Biochemist: The target is an antibiotic biosynthesis monooxygenase from Actinomycetota, possibly one domain of the full protein. The binder is a 65-residue minibinder.
Target sequence: MTERSAPNDPHPTSRFEPGQVVTVFRSRLATTGATPGVPDGYPEMADRMVELGTSMPGFVDFKTFTADDGERLAVITFADEQSQLAWRRQNEHALAQEAGRQRFYDEYSLQVCTCDRVSTFDR
Starting binder sequence: SLADIVFELLLAGAPPQPILDIFEEFIKKQEEKLKRTGSEGAADAIRMYKMLYQFVKNVKKRLQQ
Where on the target does the binder sit, and how far can we trust the picture?

Structural biologist: It covers two target helices, roughly Tyr42 to Gly53 and Trp87 to Gln102, plus nearby strand residues such as Phe25, Phe62, Phe78 and Leu110, and a loop around Asp40. The binder is three helices. Helix 1 lies over the strands and both target helices, helix 2 runs along Met45, Arg48 and Met49, and helix 3 reaches from the Asp40 loop to Glu98. All of this, structures and outcomes alike, comes from a model's predictions; no experiment has tested it.

Biochemist: The first step makes two substitutions in helix 1, p.Glu8Trp and p.Leu11Asn. What happens?

Structural biologist: Predicted affinity increases sharply, and both substitutions enter the working design. Glu8 of the binder lay against the target's Phe25, Phe62 and Ala74, a greasy setting for a charge. Trp8 packs on Gly53, Phe62 and Ile76 instead, and its large nonpolar ring probably suits that surface better. Leu11 packed on the target's Glu92, Leu95 and Leu110; Asn11 keeps Leu110 and hydrogen-bonds to Arg88. This step alone can't divide the credit between them.

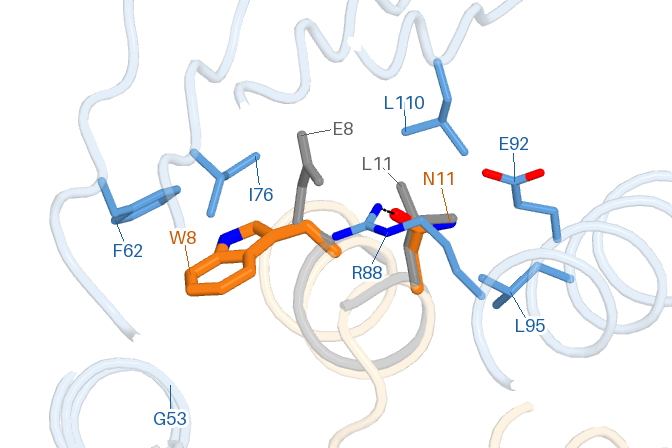
Close-up of p.Glu8Trp and p.Leu11Asn, with the old side chains gray, the new ones orange and the target's residues, including Phe62, Ile76, Arg88 and Leu110, in blue. The close-ups each come from a single predicted structure, whose polar contacts are dashed; the description keeps to bonds found in a majority of the models.

Biochemist: The next step is a single substitution, p.Asn11Leu, which restores leucine at 11 while keeping Trp8. How does it compare?

Structural biologist: It scores below the working design, so Asn11 stays. Leu11 regains its packing on the target's Glu92 and Leu95 and still touches Leu110, but the hydrogen bond to Arg88 goes. The likely reason is that leucine has no polar group to offer that arginine. With Trp8 in place, then, asparagine is the better of the two at this position, even though leucine touches more residues.

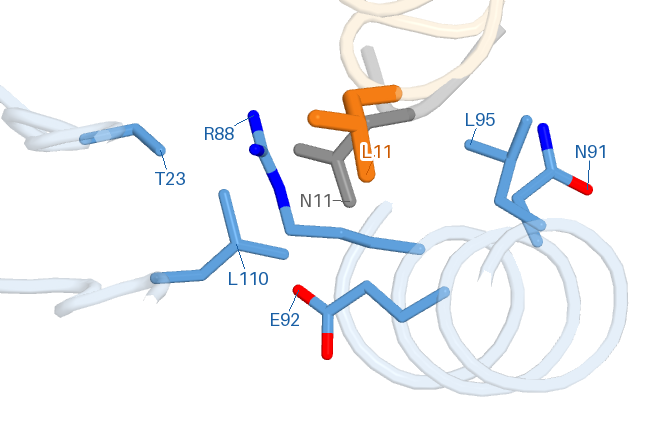
Close-up of p.Asn11Leu with the target's Arg88, Glu92, Leu95 and Leu110.

Biochemist: Now p.Phe7Trp in helix 1 together with p.Gln30Arg in helix 2. What do the predictions say?

Structural biologist: The pair is expected to hurt binding, and neither substitution is kept. Trp7 packs on the same target residues as Phe7 did: Phe25, Leu95, Ala99, Tyr105 and Tyr108. Arg30 even turns simple packing on the target's Asp40 into a salt bridge. Elsewhere, though, Asn11 loses its hydrogen bond to Arg88. The larger ring at 7 may disturb its surroundings, but that is a guess, and the step doesn't separate the two changes.

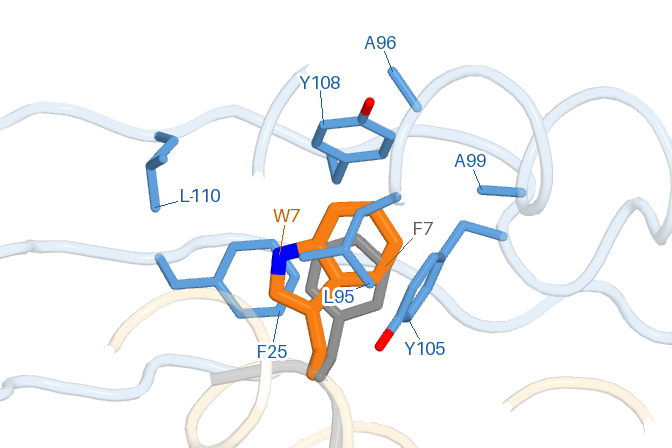
Close-up of p.Phe7Trp with the target's Phe25, Leu95, Ala99, Tyr105 and Tyr108.

Biochemist: Moving to helix 3, p.Phe55Arg and p.Val59Glu are made together. What is the result?

Structural biologist: Predicted affinity decreases sharply, and the working design is unchanged. Phe55 had packed on the target's Leu95, Glu98, Ala99, Gln102 and Phe104, with Val59 next to it on Glu98. With both replaced, the model can't place these side chains with confidence, so there are no new contacts to interpret. Swapping two nonpolar side chains for charged ones probably costs much of the packing here, though how the loss divides between them is unknown.

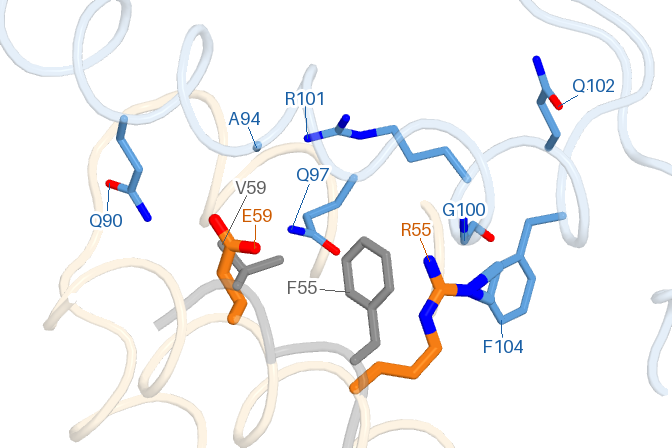
Close-up of p.Phe55Arg and p.Val59Glu with the target's Ala94, Arg101, Gln102 and Phe104.

Biochemist: In helix 2, p.Phe26Glu is tried alone. Does it change the prediction?

Structural biologist: Yes, it outperforms the working design in silico and is carried forward. Phe26 packed on the target's Glu44, Met45 and Arg48, whereas Glu26 packs only on Met45. Two of those three neighbors are charged, so a polar side chain may simply be more at home here than an aromatic ring. There are small shifts nearby too: Leu2 now reaches the target's Met49, and the backbone of the binder's Gly41 hydrogen-bonds with that of Asp40.

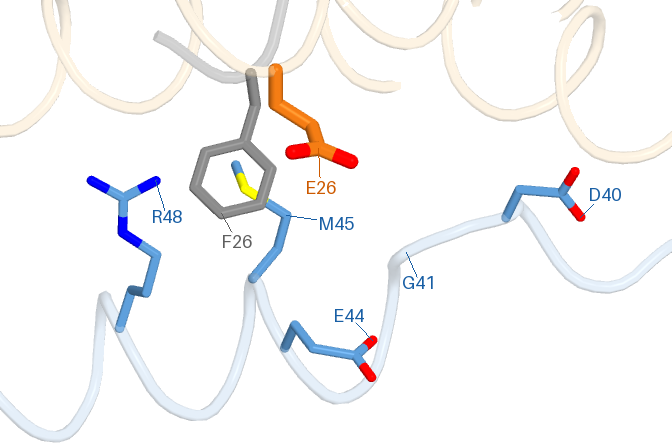
Close-up of p.Phe26Glu with the target's Glu44, Met45 and Arg48.

Biochemist: Next come p.Trp8Met in helix 1 and p.Phe55Asn in helix 3. How do they fare?

Structural biologist: Together they are predicted to diminish binding, so Trp8 and Phe55 remain. Met8 still finds nonpolar neighbors in the target, namely Thr23, Phe25, Phe62, Ala74 and Ile76, but gives up Gly53 and Phe78. Asn55 gains a hydrogen bond to Gln102 and loses Leu95, Ala99 and Phe104. One polar contact may not repay that lost nonpolar packing. Which substitution does more of the harm can't be told.

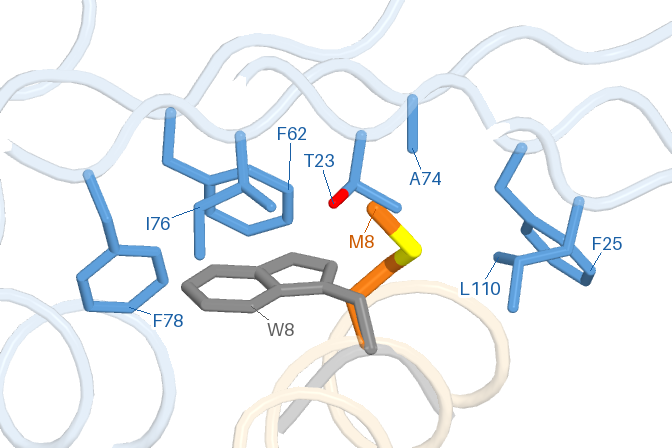
Close-up of p.Trp8Met with the target's Phe25, Phe62, Ala74, Ile76 and Phe78.

Biochemist: What about p.Phe7Met in helix 1 with p.Arg62Lys near the end of helix 3?

Structural biologist: Predicted affinity is essentially unchanged, and the working design stays as it is. Met7 packs on the same target residues as Phe7: Phe25, Leu95, Tyr105 and Tyr108. Lys62 keeps the salt bridge with the target's Glu98 and the packing on Ala94 and Gln97. Both are like-for-like exchanges, one nonpolar and one positively charged, which probably explains the flat result, although two small opposing effects could also cancel.

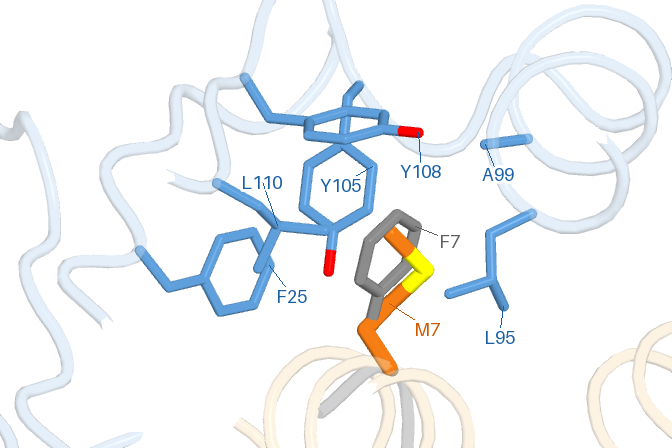
Close-up of p.Phe7Met with the target's Phe25, Leu95, Tyr105 and Tyr108.

Biochemist: Then p.Ala42Val and p.Tyr49His, both in helix 3 by the Asp40 loop. What is predicted?

Structural biologist: The double change underperforms the working design in silico and is dropped. Tyr49's side chain had hydrogen-bonded to the backbone of the target's Asp40 and Tyr42 while packing on Met45; His49 keeps only the Met45 contact. At 42, the binder's backbone hydrogen bond to Asp40 gives way to packing by Val42. Losing these hydrogen bonds plausibly accounts for the drop, even though Glu26 gains a salt bridge with Arg48. The two positions aren't tested apart.

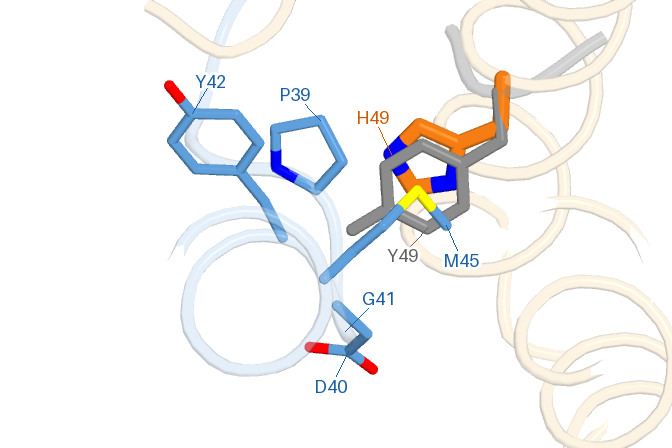
Close-up of p.Tyr49His with the target's Asp40, Tyr42 and Met45.

Biochemist: Back in helix 1, p.Ala12Ser is a small change. Does the model register it?

Structural biologist: Hardly: the score is about level with the working design, and Ala12 is retained. Either side chain packs on the target's Met56 and Phe78. Serine is nearly as small as alanine, so it probably fits the same space, and its hydroxyl finds no listed partner on the target.

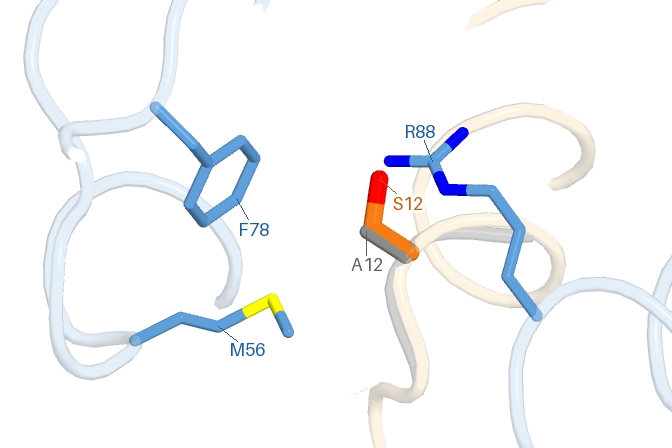
Close-up of p.Ala12Ser with the target's Met56, Phe78 and Arg88.

Biochemist: And p.Leu34Tyr, at the far end of helix 2?

Structural biologist: No real change in predicted affinity here either, so Leu34 stays. Neither leucine nor tyrosine makes a steady contact with the target. The position seems to lie outside the interface, which would explain why a larger aromatic side chain makes no difference.

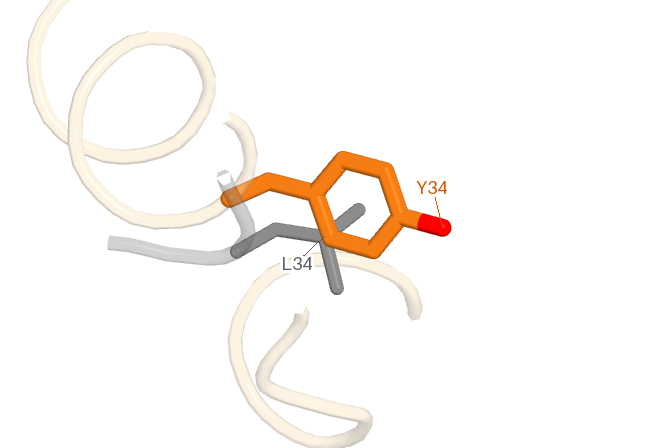
Close-up of p.Leu34Tyr, with no target residue near enough to be drawn.

Biochemist: The following step joins p.Leu9Pro in helix 1 with p.Ala45Met in helix 3. What comes of it?

Structural biologist: Predicted binding falls steeply, and both are rejected. Leu9 packed on the target's Met49 and Leu52; Pro9 keeps only Met49. The binder's Met45 packs on the target's Tyr42, where Ala45 had touched Pro39 and Asp40. At the start of helix 1, Ser1 loses its hydrogen bond to Arg72, and Leu2 loses its contacts with Tyr42. Proline fits poorly inside helices, so it is the likelier culprit, but the pairing leaves that unproven.

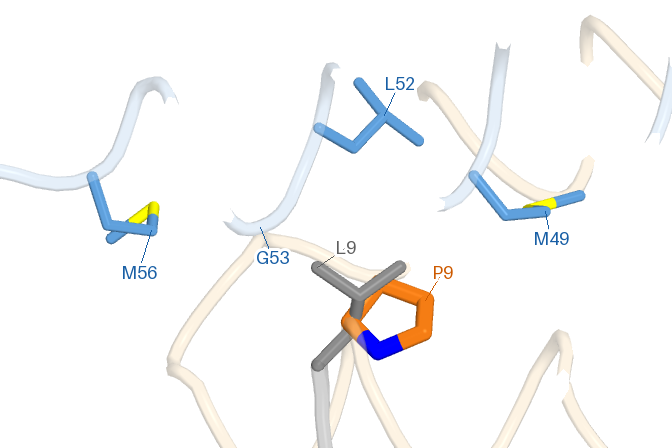
Close-up of p.Leu9Pro with the target's Met49, Leu52, Gly53 and Met56.

Biochemist: Consider p.Asp44Glu in helix 3, facing the target's 35 to 39 loop. Any effect?

Structural biologist: Predicted affinity holds steady, with no gain to carry forward. Asp44 makes only marginal contact with the target's Gly37 and Pro39. The longer Glu44 packs on Pro36 and Gly37, yet the added touch brings no predicted benefit. The charge is the same in both, and no charged partner on the target is listed for either, which may be why little changes.

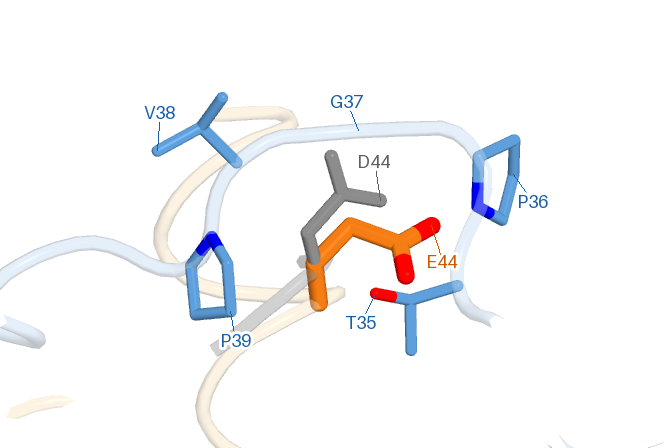
Close-up of p.Asp44Glu with the target's Pro36, Gly37 and Pro39.

Biochemist: Position 30 in helix 2 comes up again, this time alone, as p.Gln30Met. How does it do?

Structural biologist: It scores on a par with the working design, so Gln30 is kept. Both side chains pack on the target's Asp40, which suggests that the contact doesn't depend on glutamine's polar group. A few contacts shift elsewhere, including the loss of Ser1's hydrogen bond to Arg72, without a visible cost in the prediction.

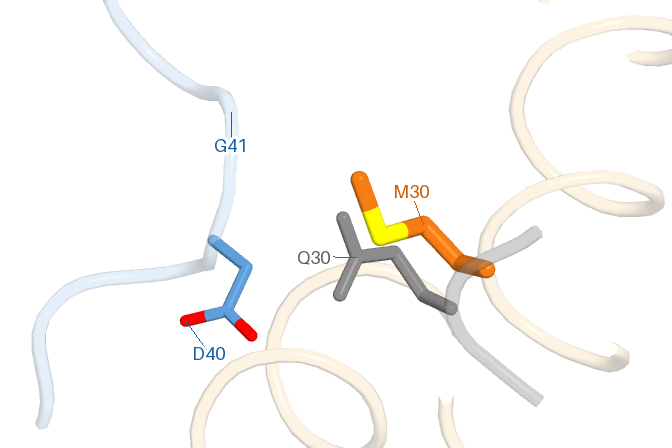
Close-up of p.Gln30Met with the target's Asp40 and Gly41.

Biochemist: Also in helix 2, p.Phe23Glu puts a charge where an aromatic ring was. What does the model make of it?

Structural biologist: Little, as the predicted affinity is about the same and Phe23 remains. Phe23 packs on the target's Met45 and Met49, while Glu23 touches only Met49. One might expect that to cost something. New backbone hydrogen bonds from the binder's Ala3 and Asp4 to Tyr105 may offset the loss, but the contacts don't settle it.

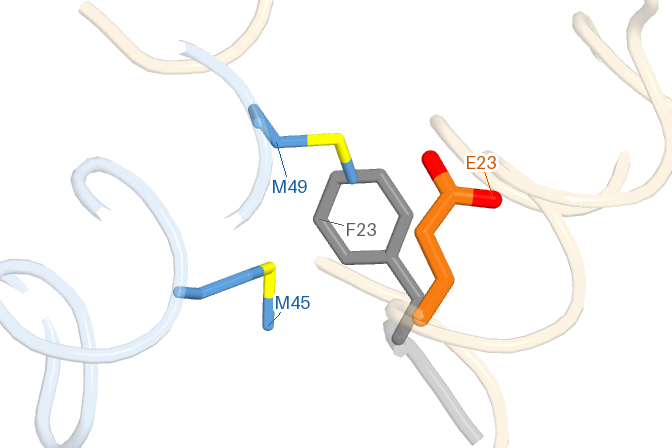
Close-up of p.Phe23Glu with the target's Met45 and Met49.

Biochemist: Now p.Gly13Phe, in the loop after helix 1, with p.Arg62Leu in helix 3. What is the outcome?

Structural biologist: The pair is expected to hurt badly, and the working design stands. Gly13 sits close to the target's Met56, Trp87 and Asn91 without firm contact, and Phe13 packs on Trp87. Leu62 still packs on Ala94 and Gln97 but loses the salt bridge with Glu98. A bulky ring where there was no side chain may disturb the loop. Still, this step alone can't say which change matters more.

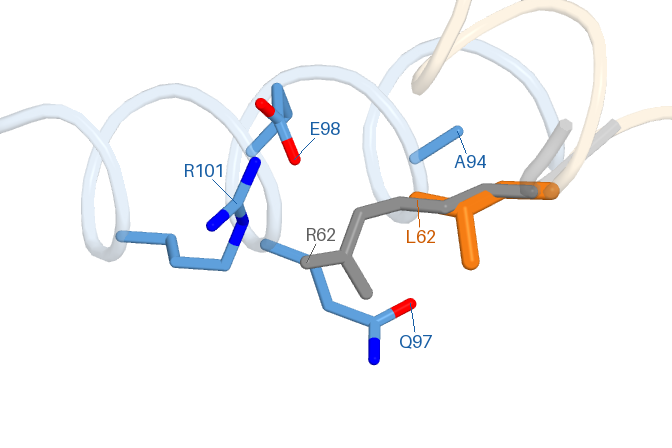
Close-up of p.Arg62Leu with the target's Ala94, Gln97, Glu98 and Arg101.

Biochemist: Next, p.Ile5Met in helix 1 and p.Ala45Lys in helix 3. Better or worse?

Structural biologist: Worse: predicted affinity decreases, and neither is adopted. Met5 packs on the same target residues as Ile5, namely Ala46, Met49, Val50 and Phe62. Lys45 leaves Pro39 and Asp40 for Tyr42, as methionine did at this position, and forms no listed salt bridge with Asp40. Trp8 also loses Gly53, and Gln30 loses Asp40. The shift at 45 looks the more likely cause, though the pairing keeps that tentative.

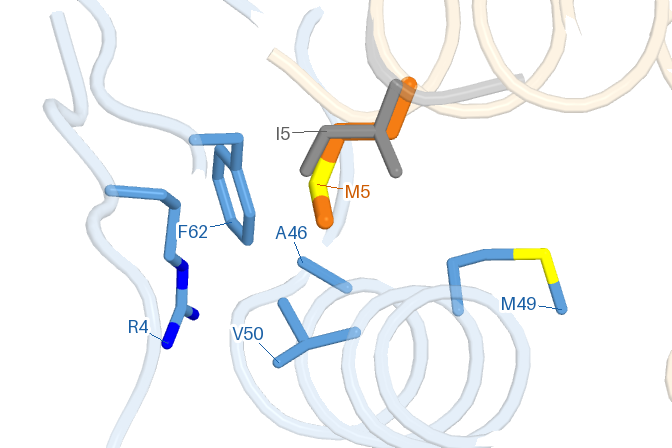
Close-up of p.Ile5Met with the target's Ala46, Met49, Val50 and Phe62.

Biochemist: p.Gly13Phe returns, now with p.Leu63Lys near the end of helix 3. What follows?

Structural biologist: Another large predicted loss, so both are left out. This time Phe13 packs on the target's Gln84 and Arg88. Lys63 gains a hydrogen bond to Asn91 but gives up Leu63's packing on Gln90 and Ala94. Phe13 has now appeared in two steep drops with different partners, so bulk in this loop is a reasonable suspect, though it has never been tested alone.

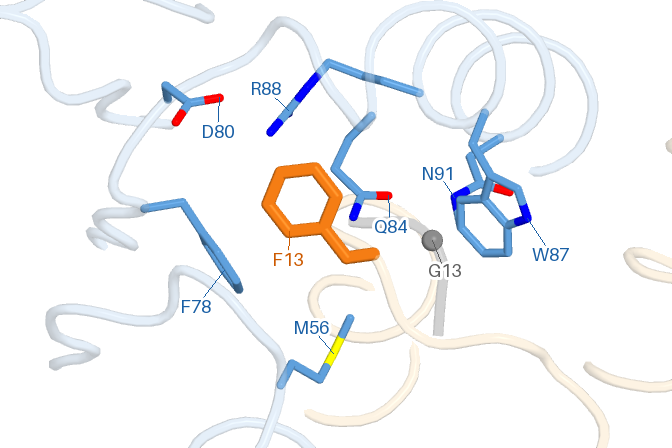
Close-up of p.Gly13Phe with the target's Met56, Gln84, Trp87, Arg88 and Asn91.

Biochemist: What of p.Ile22Thr in helix 2 combined with p.Arg62Tyr in helix 3?

Structural biologist: The prediction barely moves, and the working design is kept. Thr22 still packs on the target's Met45, Arg48 and Met49, losing only Leu52. Tyr62 gives up the salt bridge with Glu98 and instead packs on His93 and Ala94, with a hydrogen bond to His93. The new contacts may make up for the old, so that salt bridge doesn't look indispensable.

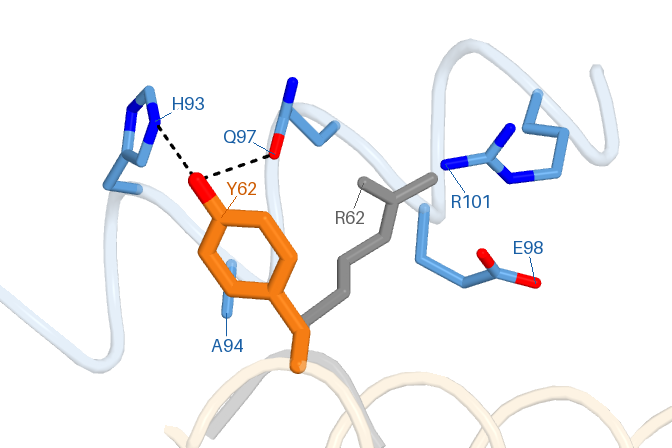
Close-up of p.Arg62Tyr with the target's His93, Ala94, Gln97 and Glu98.

Biochemist: Finally, p.Phe55Tyr, a single substitution in helix 3. What does adding a hydroxyl do?

Structural biologist: It is predicted to diminish binding, so Phe55 holds its place. Tyr55 hydrogen-bonds to the backbone of the target's Leu95 and still packs on Glu98, Ala99, Gln102 and Phe104. Yet Leu10 loses its backbone hydrogen bond to Asn91, and Phe7 loses Tyr105. The polar hydroxyl probably sits less comfortably in this largely nonpolar spot.

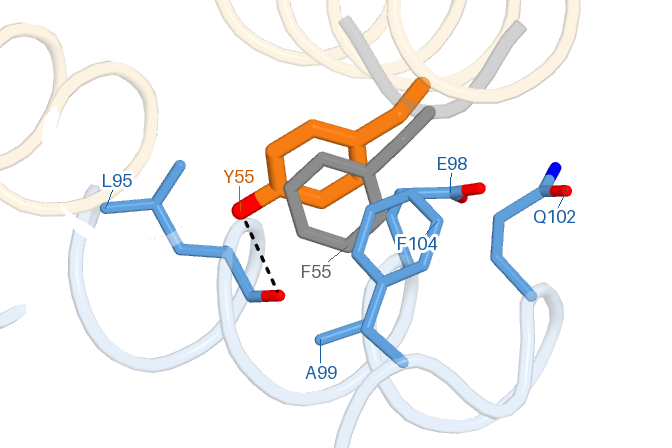
Close-up of p.Phe55Tyr with the target's Leu95, Glu98, Ala99, Gln102 and Phe104.

Biochemist: Which design ends up on top?

Structural biologist: The one carrying p.Glu8Trp, p.Leu11Asn and p.Phe26Glu, with a predicted affinity far above the starting design's.
Best design sequence: SLADIVFWLLNAGAPPQPILDIFEEEIKKQEEKLKRTGSEGAADAIRMYKMLYQFVKNVKKRLQQ

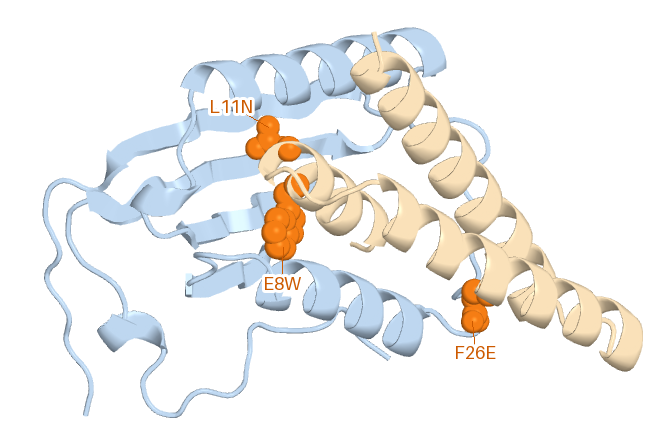
The whole final complex, with the target pale blue, the binder pale orange and the side chains that differ from the start shown as orange spheres.

Biochemist: So what does this target want from a binder?

Structural biologist: The predictions favor a nonpolar helix 1 over the target's strands and Met49, with Leu9 and a large ring at 8. Tryptophan's case rests on paired changes, so it is strong but not isolated. At 7, phenylalanine serves well and methionine looks comparable. At 11 they favor asparagine, which can hydrogen-bond to Arg88, over leucine.

In helix 3, position 55 wants a plain phenylalanine against Leu95, Ala99 and Phe104: tyrosine alone lowers the score, and asparagine and arginine both fall short in pairs. Near Asp40, Tyr49 and the small Ala42 and Ala45 appear to suit the loop, though their replacements were only tried in pairs. In helix 2, glutamate is favored over phenylalanine at 26, beside Glu44 and Arg48.

The things to avoid are proline within helix 1, bulk at Gly13 and charge in the patch around Phe55; the first two come from paired changes and stay probable rather than proven. Positions 12, 30, 34 and 44 tolerated the single changes tried, as did 23, so they offer room to adjust other properties with little predicted cost.